The target was an antitoxin SocA-like Panacea domain-containing protein, with this sequence: MNNKDMIKLERPYNAMDVANHVVQYFIDTNHKIPNLLLLKILYYLQADSLRQLGTPLFNGKIEKWGYGPVEPEVYSYFKSYGAAPIDSTAQYVEIGNDGSWHLINPINRQLQSQDVSVINKLANEIYNKYGDKPFQLVSKTHKEPMWSKDESKIRSGAMHIPYDNEEIREYFSNQGNWPWEN

The starting design was a 72-residue minibinder: MTLKELIELLKKVKKESEKKWDKVDKMYDKLMIEGIPLDDPEEFARSSIEAKNVNKYYVKLVIEFEKLEAEQ

Predicted structure:
């Protein structure tokens, strides 16, 4: 495959393209990760873009689930792994407004290089700190007011409660609230 | 199979795939909400396999759609 066949993507990305990048990065570095950790990494990647740039890294809504923040499309494509390490990127389906179905293959899709650098750095930091203790990372997300304010609704079984990107941005723009060095 | 027939099948199978995954998600809600092990891991595994198989069929139909569209 040569460089002429690569599709250069623009922000904000499809969440699956960011997820596939993170999955491939950890495959390539021999640190394969489970779906639960992937979902938390995506949440903090989105939060980082919102706090630093004021714009989302990827489209769609992150939702408040019992295990903390979840991007539902990414969850759906990788949930068949259960708790096992993810060992492959996932093709995904796009349906256009014109009624066309497209199977998207991640192999030829590139995020912008400046985003790749930031993504890899933060994903690595999260992996190094929580890779062997993902439930402690879940507990961390539970202490954030965006999740905790809806805890009773979440625990009573309410589904599809979205995070508000502006609340994420505002909370993590406070210097003392951002838990990562990057 | 005509393109029109394939589009209708795609809509039907997409809906079936979503229904099967919704069933799996409801079984998983206890674990995802409360952080405790599944009550019935065998039923979860069976339902997950079923949903996965329907989704594999859905993906095959999307591939067929792309082939048929390219022939137009």
């Amino acid at each position: 495959m040569n460089n002429k066949d690569m599709i250069k993507l623009e922000r904000p990305y499809n969440a699956m393209d960011v997820a596939n990048h993170v999955v491939q990065y950890f495959i390539d570095t021999n640190h394969k990760i489970p779906n639960l950790l992937l979902l938390k990494i995506l949440y903090y990647l989105q939060a980082d873009s919102l706090r630093q740039l004021g714009t989302p890294l990827f489209n769609g809504k992150i939702e408040k689930w019992g295990y903390g923040p979840v991007e539902p499309e990414v969850y759906s494509y990788f949930k068949s792994y259960g708790a096992a390490p993810i060992d492959s990127t996932a093709q995904y389906v796009e349906i256009g407004n014109d009624g066309s179905w497209h199977l998207i293959n991640p192999i030829n899709r590139q995020l912008q290089s400046q985003d790749v650098s930031v993504i890899n750095k933060l994903a690595n930091e999260i992996y190094n700190k929580y890779g062997d203790k993902p439930f402690q990372l879940v507990s961390k997300t539970h202490k954030e007011p965006m999740w905790s304010k809806d805890e009773s609704k979440i625990r009573s079984g309410a589904m599809h409660i979205p995070y508000d990107n502006e609340e994420i941005r505002e909370y993590f723009s406070n210097q003392g609230n951002w838990p990562w060095e990057n | 199979m005509t393109l029109k027939e394939l589009i209708e099948l795609l809509k039907k199978v997409k809906k079936e795939s979503e229904k099967k995954w919704d069933k799996v998600d409801k079984m998983y809600d206890k674990l995802m909400i409360e952080g405790i092990p599944l009550d019935d891991p065998e039923e979860f595994a069976r339902s997950s396999i079923e949903a996965k198989n329907v989704n594999k069929y859905y993906v095959k139909l999307v591939i067929e759609f792309e082939k048929l569209e390219a022939e137009q």

The site combined an aromatic region (target Trp65, Tyr67 and Tyr75), a helix end and loop running from Lys79 to Asp87, and strands bearing Val93, Ile95, Trp101 and Leu103. All structures and binding outcomes here were computed, with no experiment behind them. Each mutant was compared with the parent sequence, meaning the best design so far. At first this was the starting design, which could not be placed reliably on the target.

Leu10→Tyr, in the binder's first helix, was predicted to diminish binding. It exchanged an aliphatic side chain for a larger aromatic one, but neither version had a dependable pose, so contacts could not explain the loss.

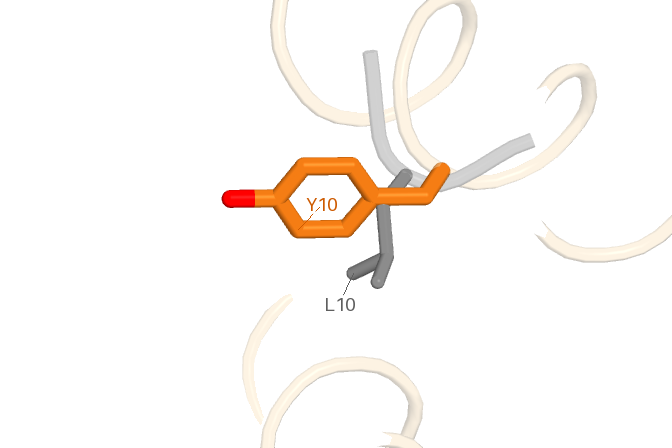
Binder Leu10→Tyr, with the old side chain in gray and the new in orange; target residues, blue in other close-ups, were too distant to draw. These views use one predicted model apiece and draw its polar contacts as dashes; a bond that most other predictions lack is treated as absent in the text.

Asp25→Glu, also in the first helix, was predicted to be tolerated, with little change in binding. Glutamate kept the negative charge, added a methylene group and rested against target Lys79 and Ser80. These contacts brought no clear benefit, and the parent sequence stayed as it was.

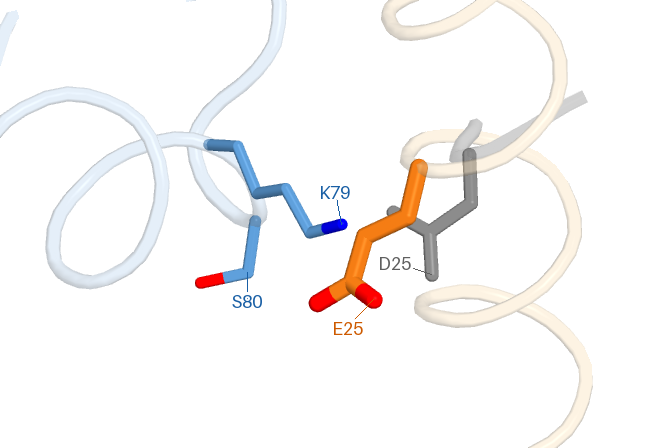
Binder Asp25→Glu with target Lys79 and Ser80.

The first-helix substitution Met32→Tyr was predicted to be damaging. A flexible thioether gave way to a rigid phenol ring, but the binder's placement remained uncertain, and so did the cause.

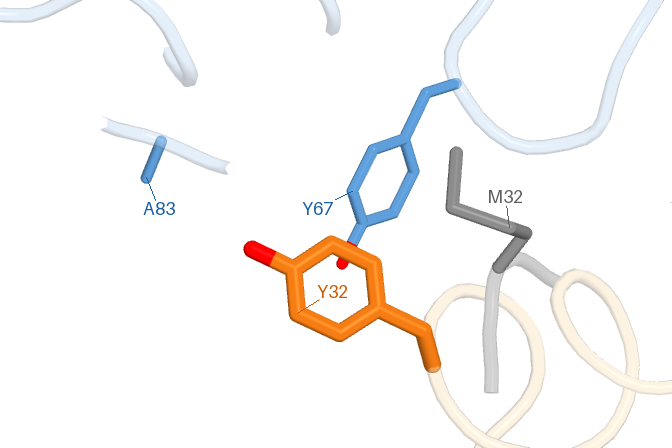
Binder Met32→Tyr with target Tyr67 and Ala83.

One turn back, Asp29→Val was predicted to diminish binding. Valine removed a charge and introduced a β-branched side chain, which helices generally accommodate poorly. Without a trustworthy pose, neither feature could be tied to the result.

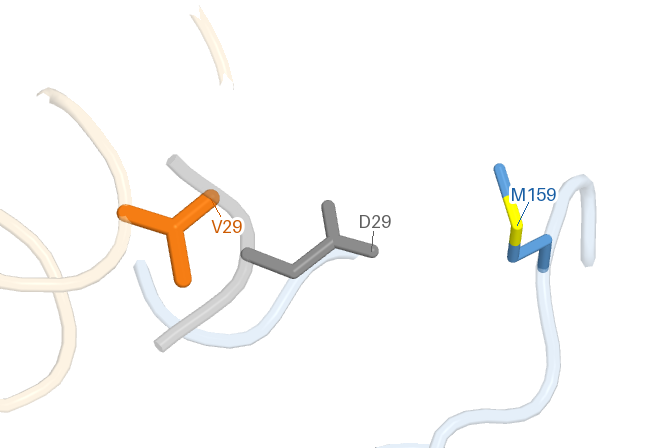
Binder Asp29→Val with target Met159.

For Asp25→Trp, predicted binding was essentially unchanged. Replacing a small acid with a bulky indole left the binder without a settled position, and the substitution was not kept.

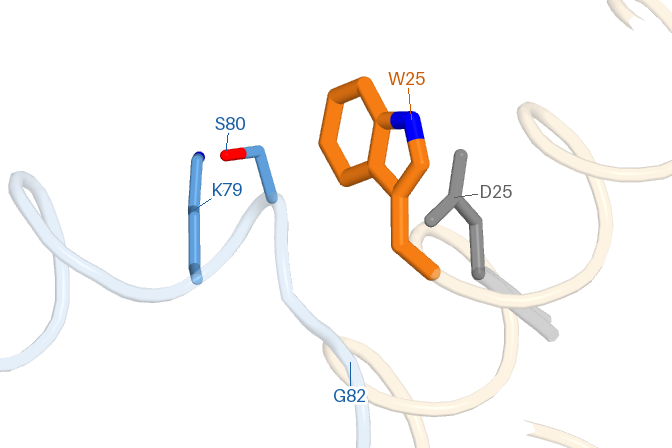
Binder Asp25→Trp with target Lys79, Ser80 and Gly82.

In the second helix, Val59→Met was predicted to be damaging. The side chain stayed hydrophobic while becoming longer and more flexible, but there were no reliable contacts to interpret before or after.

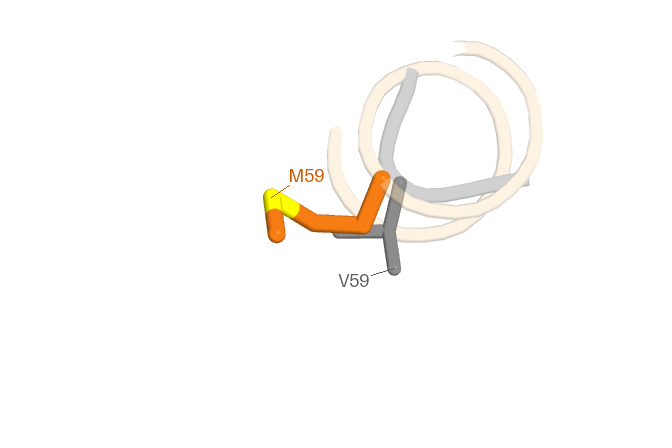
Binder Val59→Met, with no target residue near enough to show.

Ile7→Ser, near the start of the first helix, was predicted to boost binding. The binder now took a defined pose, with Ser7 hydrogen-bonded to target Trp101. Serine is smaller than isoleucine and carries a hydroxyl, so it may have helped the helix settle beside the indole. This mutant became the parent sequence.

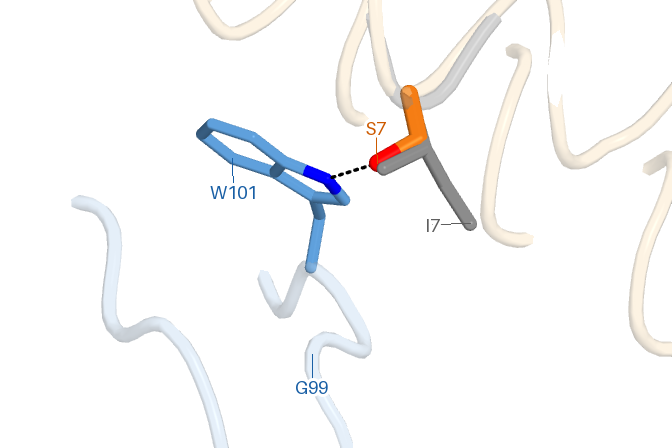
Binder Ile7→Ser with target Gly99 and Trp101.

Two turns along, Lys14→Ala was predicted to diminish binding. Lys14 had lain against target Ile95 and Trp101, and with alanine the pose became uncertain again. Although lysine is charged at its tip, its long hydrocarbon stem can cover nonpolar surface, which a lone methyl group probably could not reach.

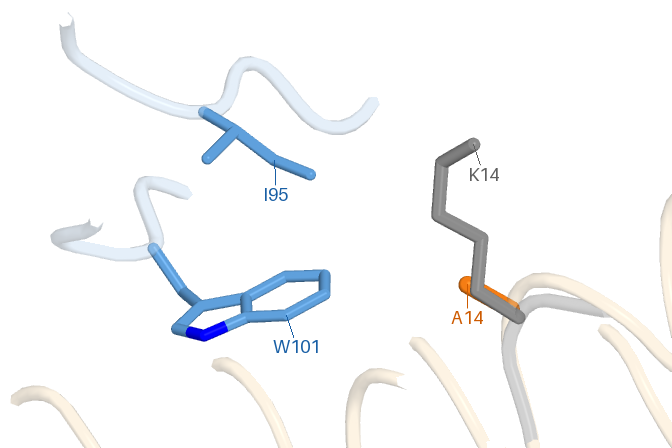
Binder Lys14→Ala with target Ile95 and Trp101.

The Leu10→Ile mutant was predicted to bind about as well as the parent sequence. Both isomers touched target Trp101, although binder Lys14 lost its contact with target Ile95. An aliphatic group of this size seemed sufficient with either branching pattern, and leucine was retained.

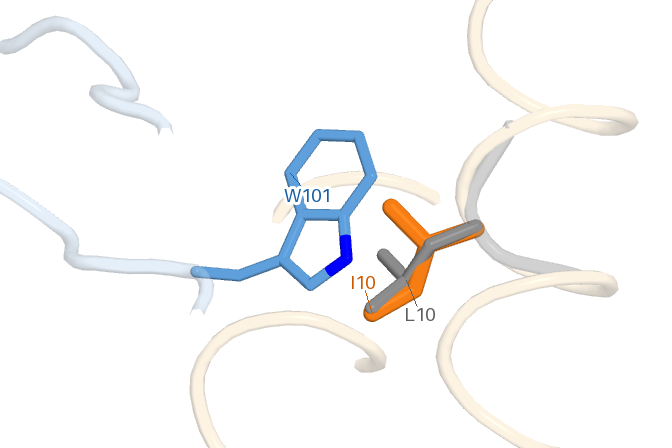
Binder Leu10→Ile with target Trp101.

At the far end of the first helix, Ile33→Trp was predicted to be tolerated. Isoleucine had contacted target Trp65 and Met159. Tryptophan kept both, reached target His160 and formed a main-chain hydrogen bond with the backbone of target Gly66. The broader contact did not improve the design, so it was not carried forward.

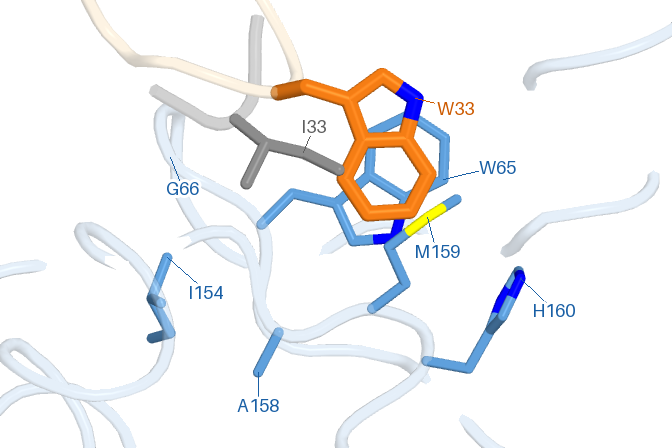
Binder Ile33→Trp with target residues including Trp65, Gly66, Met159 and His160.

Asp25→Glu, now made in the presence of Ser7, was predicted to boost binding greatly. Aspartate had touched only target Lys79, whereas the longer glutamate also reached Ser80. Elsewhere, binder Ile49 gained a contact with target Ala84, while binder Ile33 lost target Met159.

The extra reach may have seated both helices better around this stretch of the target. Since the same substitution had been neutral with Ile7, its value depended on the background, perhaps because Ser7 steadied the other end of the interface. The double mutant became the parent sequence.

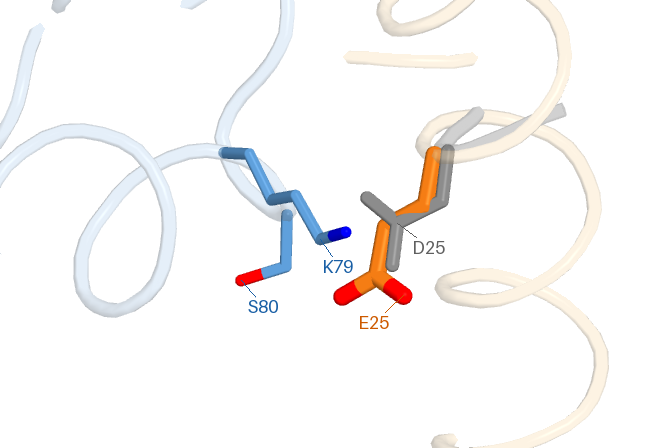
Binder Asp25→Glu in the Ser7 background, with target Lys79 and Ser80.

Next door, Val24→Ala was predicted to be severely damaging. Valine had only grazed target Lys79, Ser80, Tyr81 and Gly82, and alanine made no consistent contact. Binder Trp21 gained target Lys79, but binder Glu25 lost Ser80, binder Tyr28 lost Asn35, and the backbone of binder Asp29 lost its hydrogen bond to Tyr75. Valine's modest bulk apparently helped position its neighbours, so light contact was a poor guide to its importance.

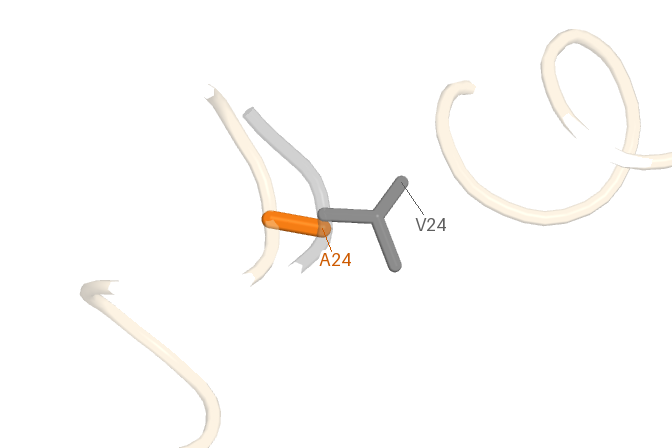
Binder Val24→Ala, with no target residue within drawing distance.

On this parent sequence, Leu10→Tyr was predicted to diminish binding sharply. Leucine's contact with target Trp101 disappeared, and tyrosine found no stable partner. Binder Ser7 and Lys11 also lost Trp101, and binder Lys14 lost Ile95. New contacts farther along, from binder Trp21, Asp29 and Ile33 to target Tyr81, Tyr75 and Met159 respectively, did not compensate. Given that isoleucine had been tolerated, the ring was probably too large or the wrong shape for this spot.

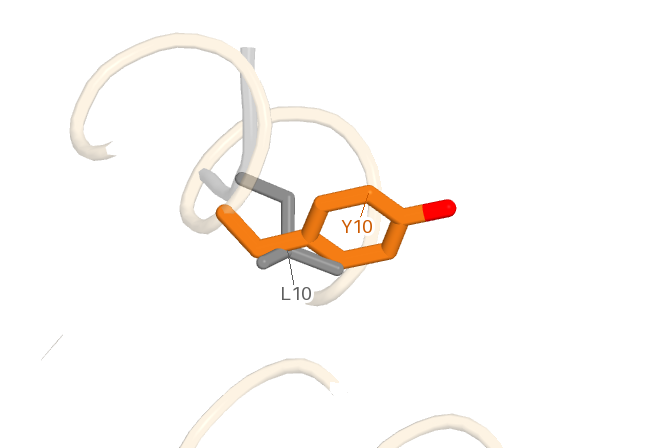
Binder Leu10→Tyr, with no target residue close enough to appear.

The charge reversal Glu66→Lys, in the second helix, was predicted to be highly damaging. Glutamate had leaned on target His102 and hydrogen-bonded to the backbone of Leu103, and lysine did neither. A carboxylate can accept a hydrogen bond from a backbone amide, whereas lysine's ammonium group cannot. Binder Ser7, Leu10 and Lys11 all parted from target Trp101, while binder Met32 and Ile33 gained backbone hydrogen bonds to the target's Gly66–Tyr67 loop. This suggested that the binder had shifted after losing an anchor on the strand.

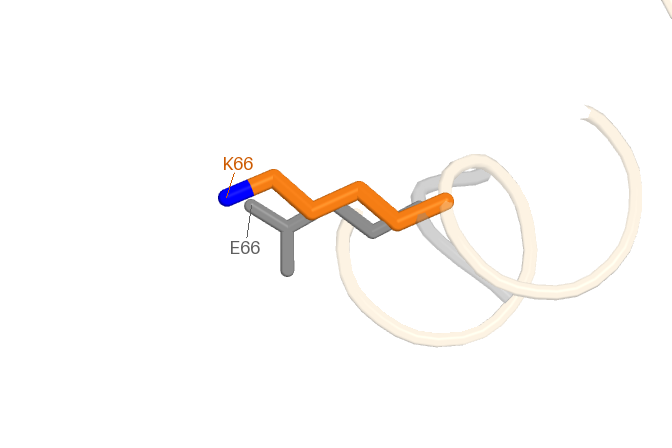
Binder Glu66→Lys, with no target residue in range to draw.

Back in the first helix, Trp21→Ser was predicted to be advantageous. Tryptophan had pressed against target Ser80, which serine merely brushed, so added contact could not explain the gain. Possibly the bulky indole had been awkward to accommodate beside this small polar residue. Ser21 joined Ser7 and Glu25 in the parent sequence.

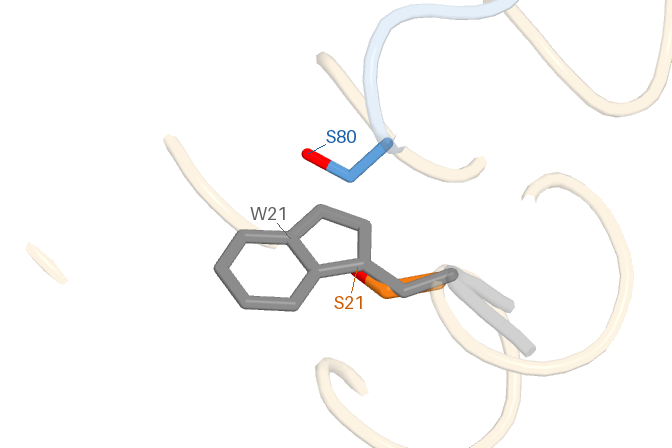
Binder Trp21→Ser with target Ser80.

Phe65→Tyr, in the second helix, was predicted to be tolerated. Both rings sat against target Ser100 and Trp101, suggesting that the hydroxyl added little. Binder Glu69 no longer lay close to the similarly charged target Asp98, but no net benefit followed, and phenylalanine stayed.

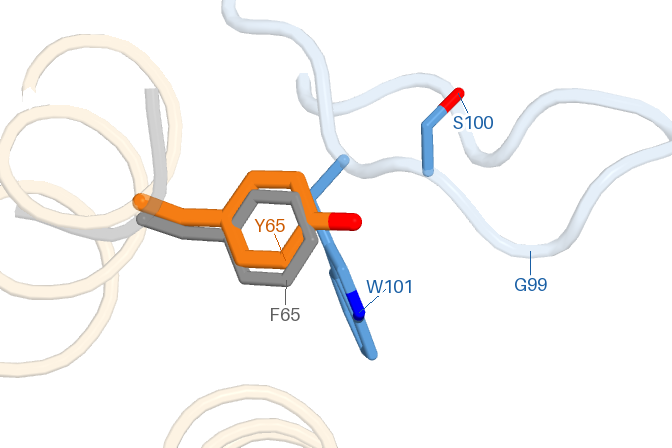
Binder Phe65→Tyr with target Gly99, Ser100 and Trp101.

The best design overall carried Ile7→Ser, Trp21→Ser and Asp25→Glu. It had a confidently modelled interface and was predicted to bind far better than the starting design.

Its sequence was: MTLKELSELLKKVKKESEKKSDKVEKMYDKLMIEGIPLDDPEEFARSSIEAKNVNKYYVKLVIEFEKLEAEQ

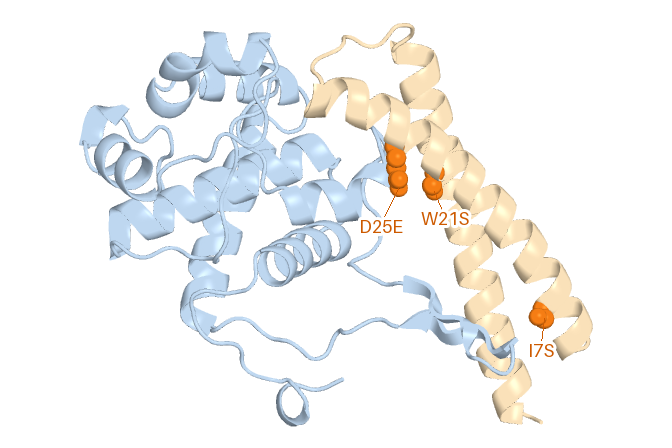
The whole final complex, with the target in pale blue, the binder in pale orange and the side chains of binder Ser7, Ser21 and Glu25 as orange spheres.

Against this target, the predictions favored a binder that surrounded target Trp101 from both helices. The first helix supplied a small hydrogen-bonding residue at position 7, leucine or isoleucine at 10, and long lysines at 11 and 14. The second supplied phenylalanine or tyrosine at 65 and a glutamate at 66 to meet the backbone of target Leu103. Binder Tyr58, Val59, Val62 and Ile63 covered the hydrophobic strand surface, although only Val59 among them was varied.

Near target Lys79 and Ser80, the predictions favored serine at binder position 21, valine at 24 and, with Ser7 present, glutamate at 25. Binder Tyr28 and Asp29 both engaged target Tyr75 and Lys79, the aspartate through a hydrogen bond and a salt bridge. Hydrophobic residues at 31 to 33 met the target's aromatic region, with room for tryptophan at 33. Binder Phe44, Ser48, Ile49 and Lys52 lined the target loop, and Lys56 paired with target Asp87, though none of these was varied.

The predictions argued most strongly against tyrosine at binder position 10, alanine at 24 and lysine at 66, and also against shortening Lys14. Valine at 29, tyrosine at 32 and methionine at 59 were disfavored too, but were tried only while the binder's pose was uncertain.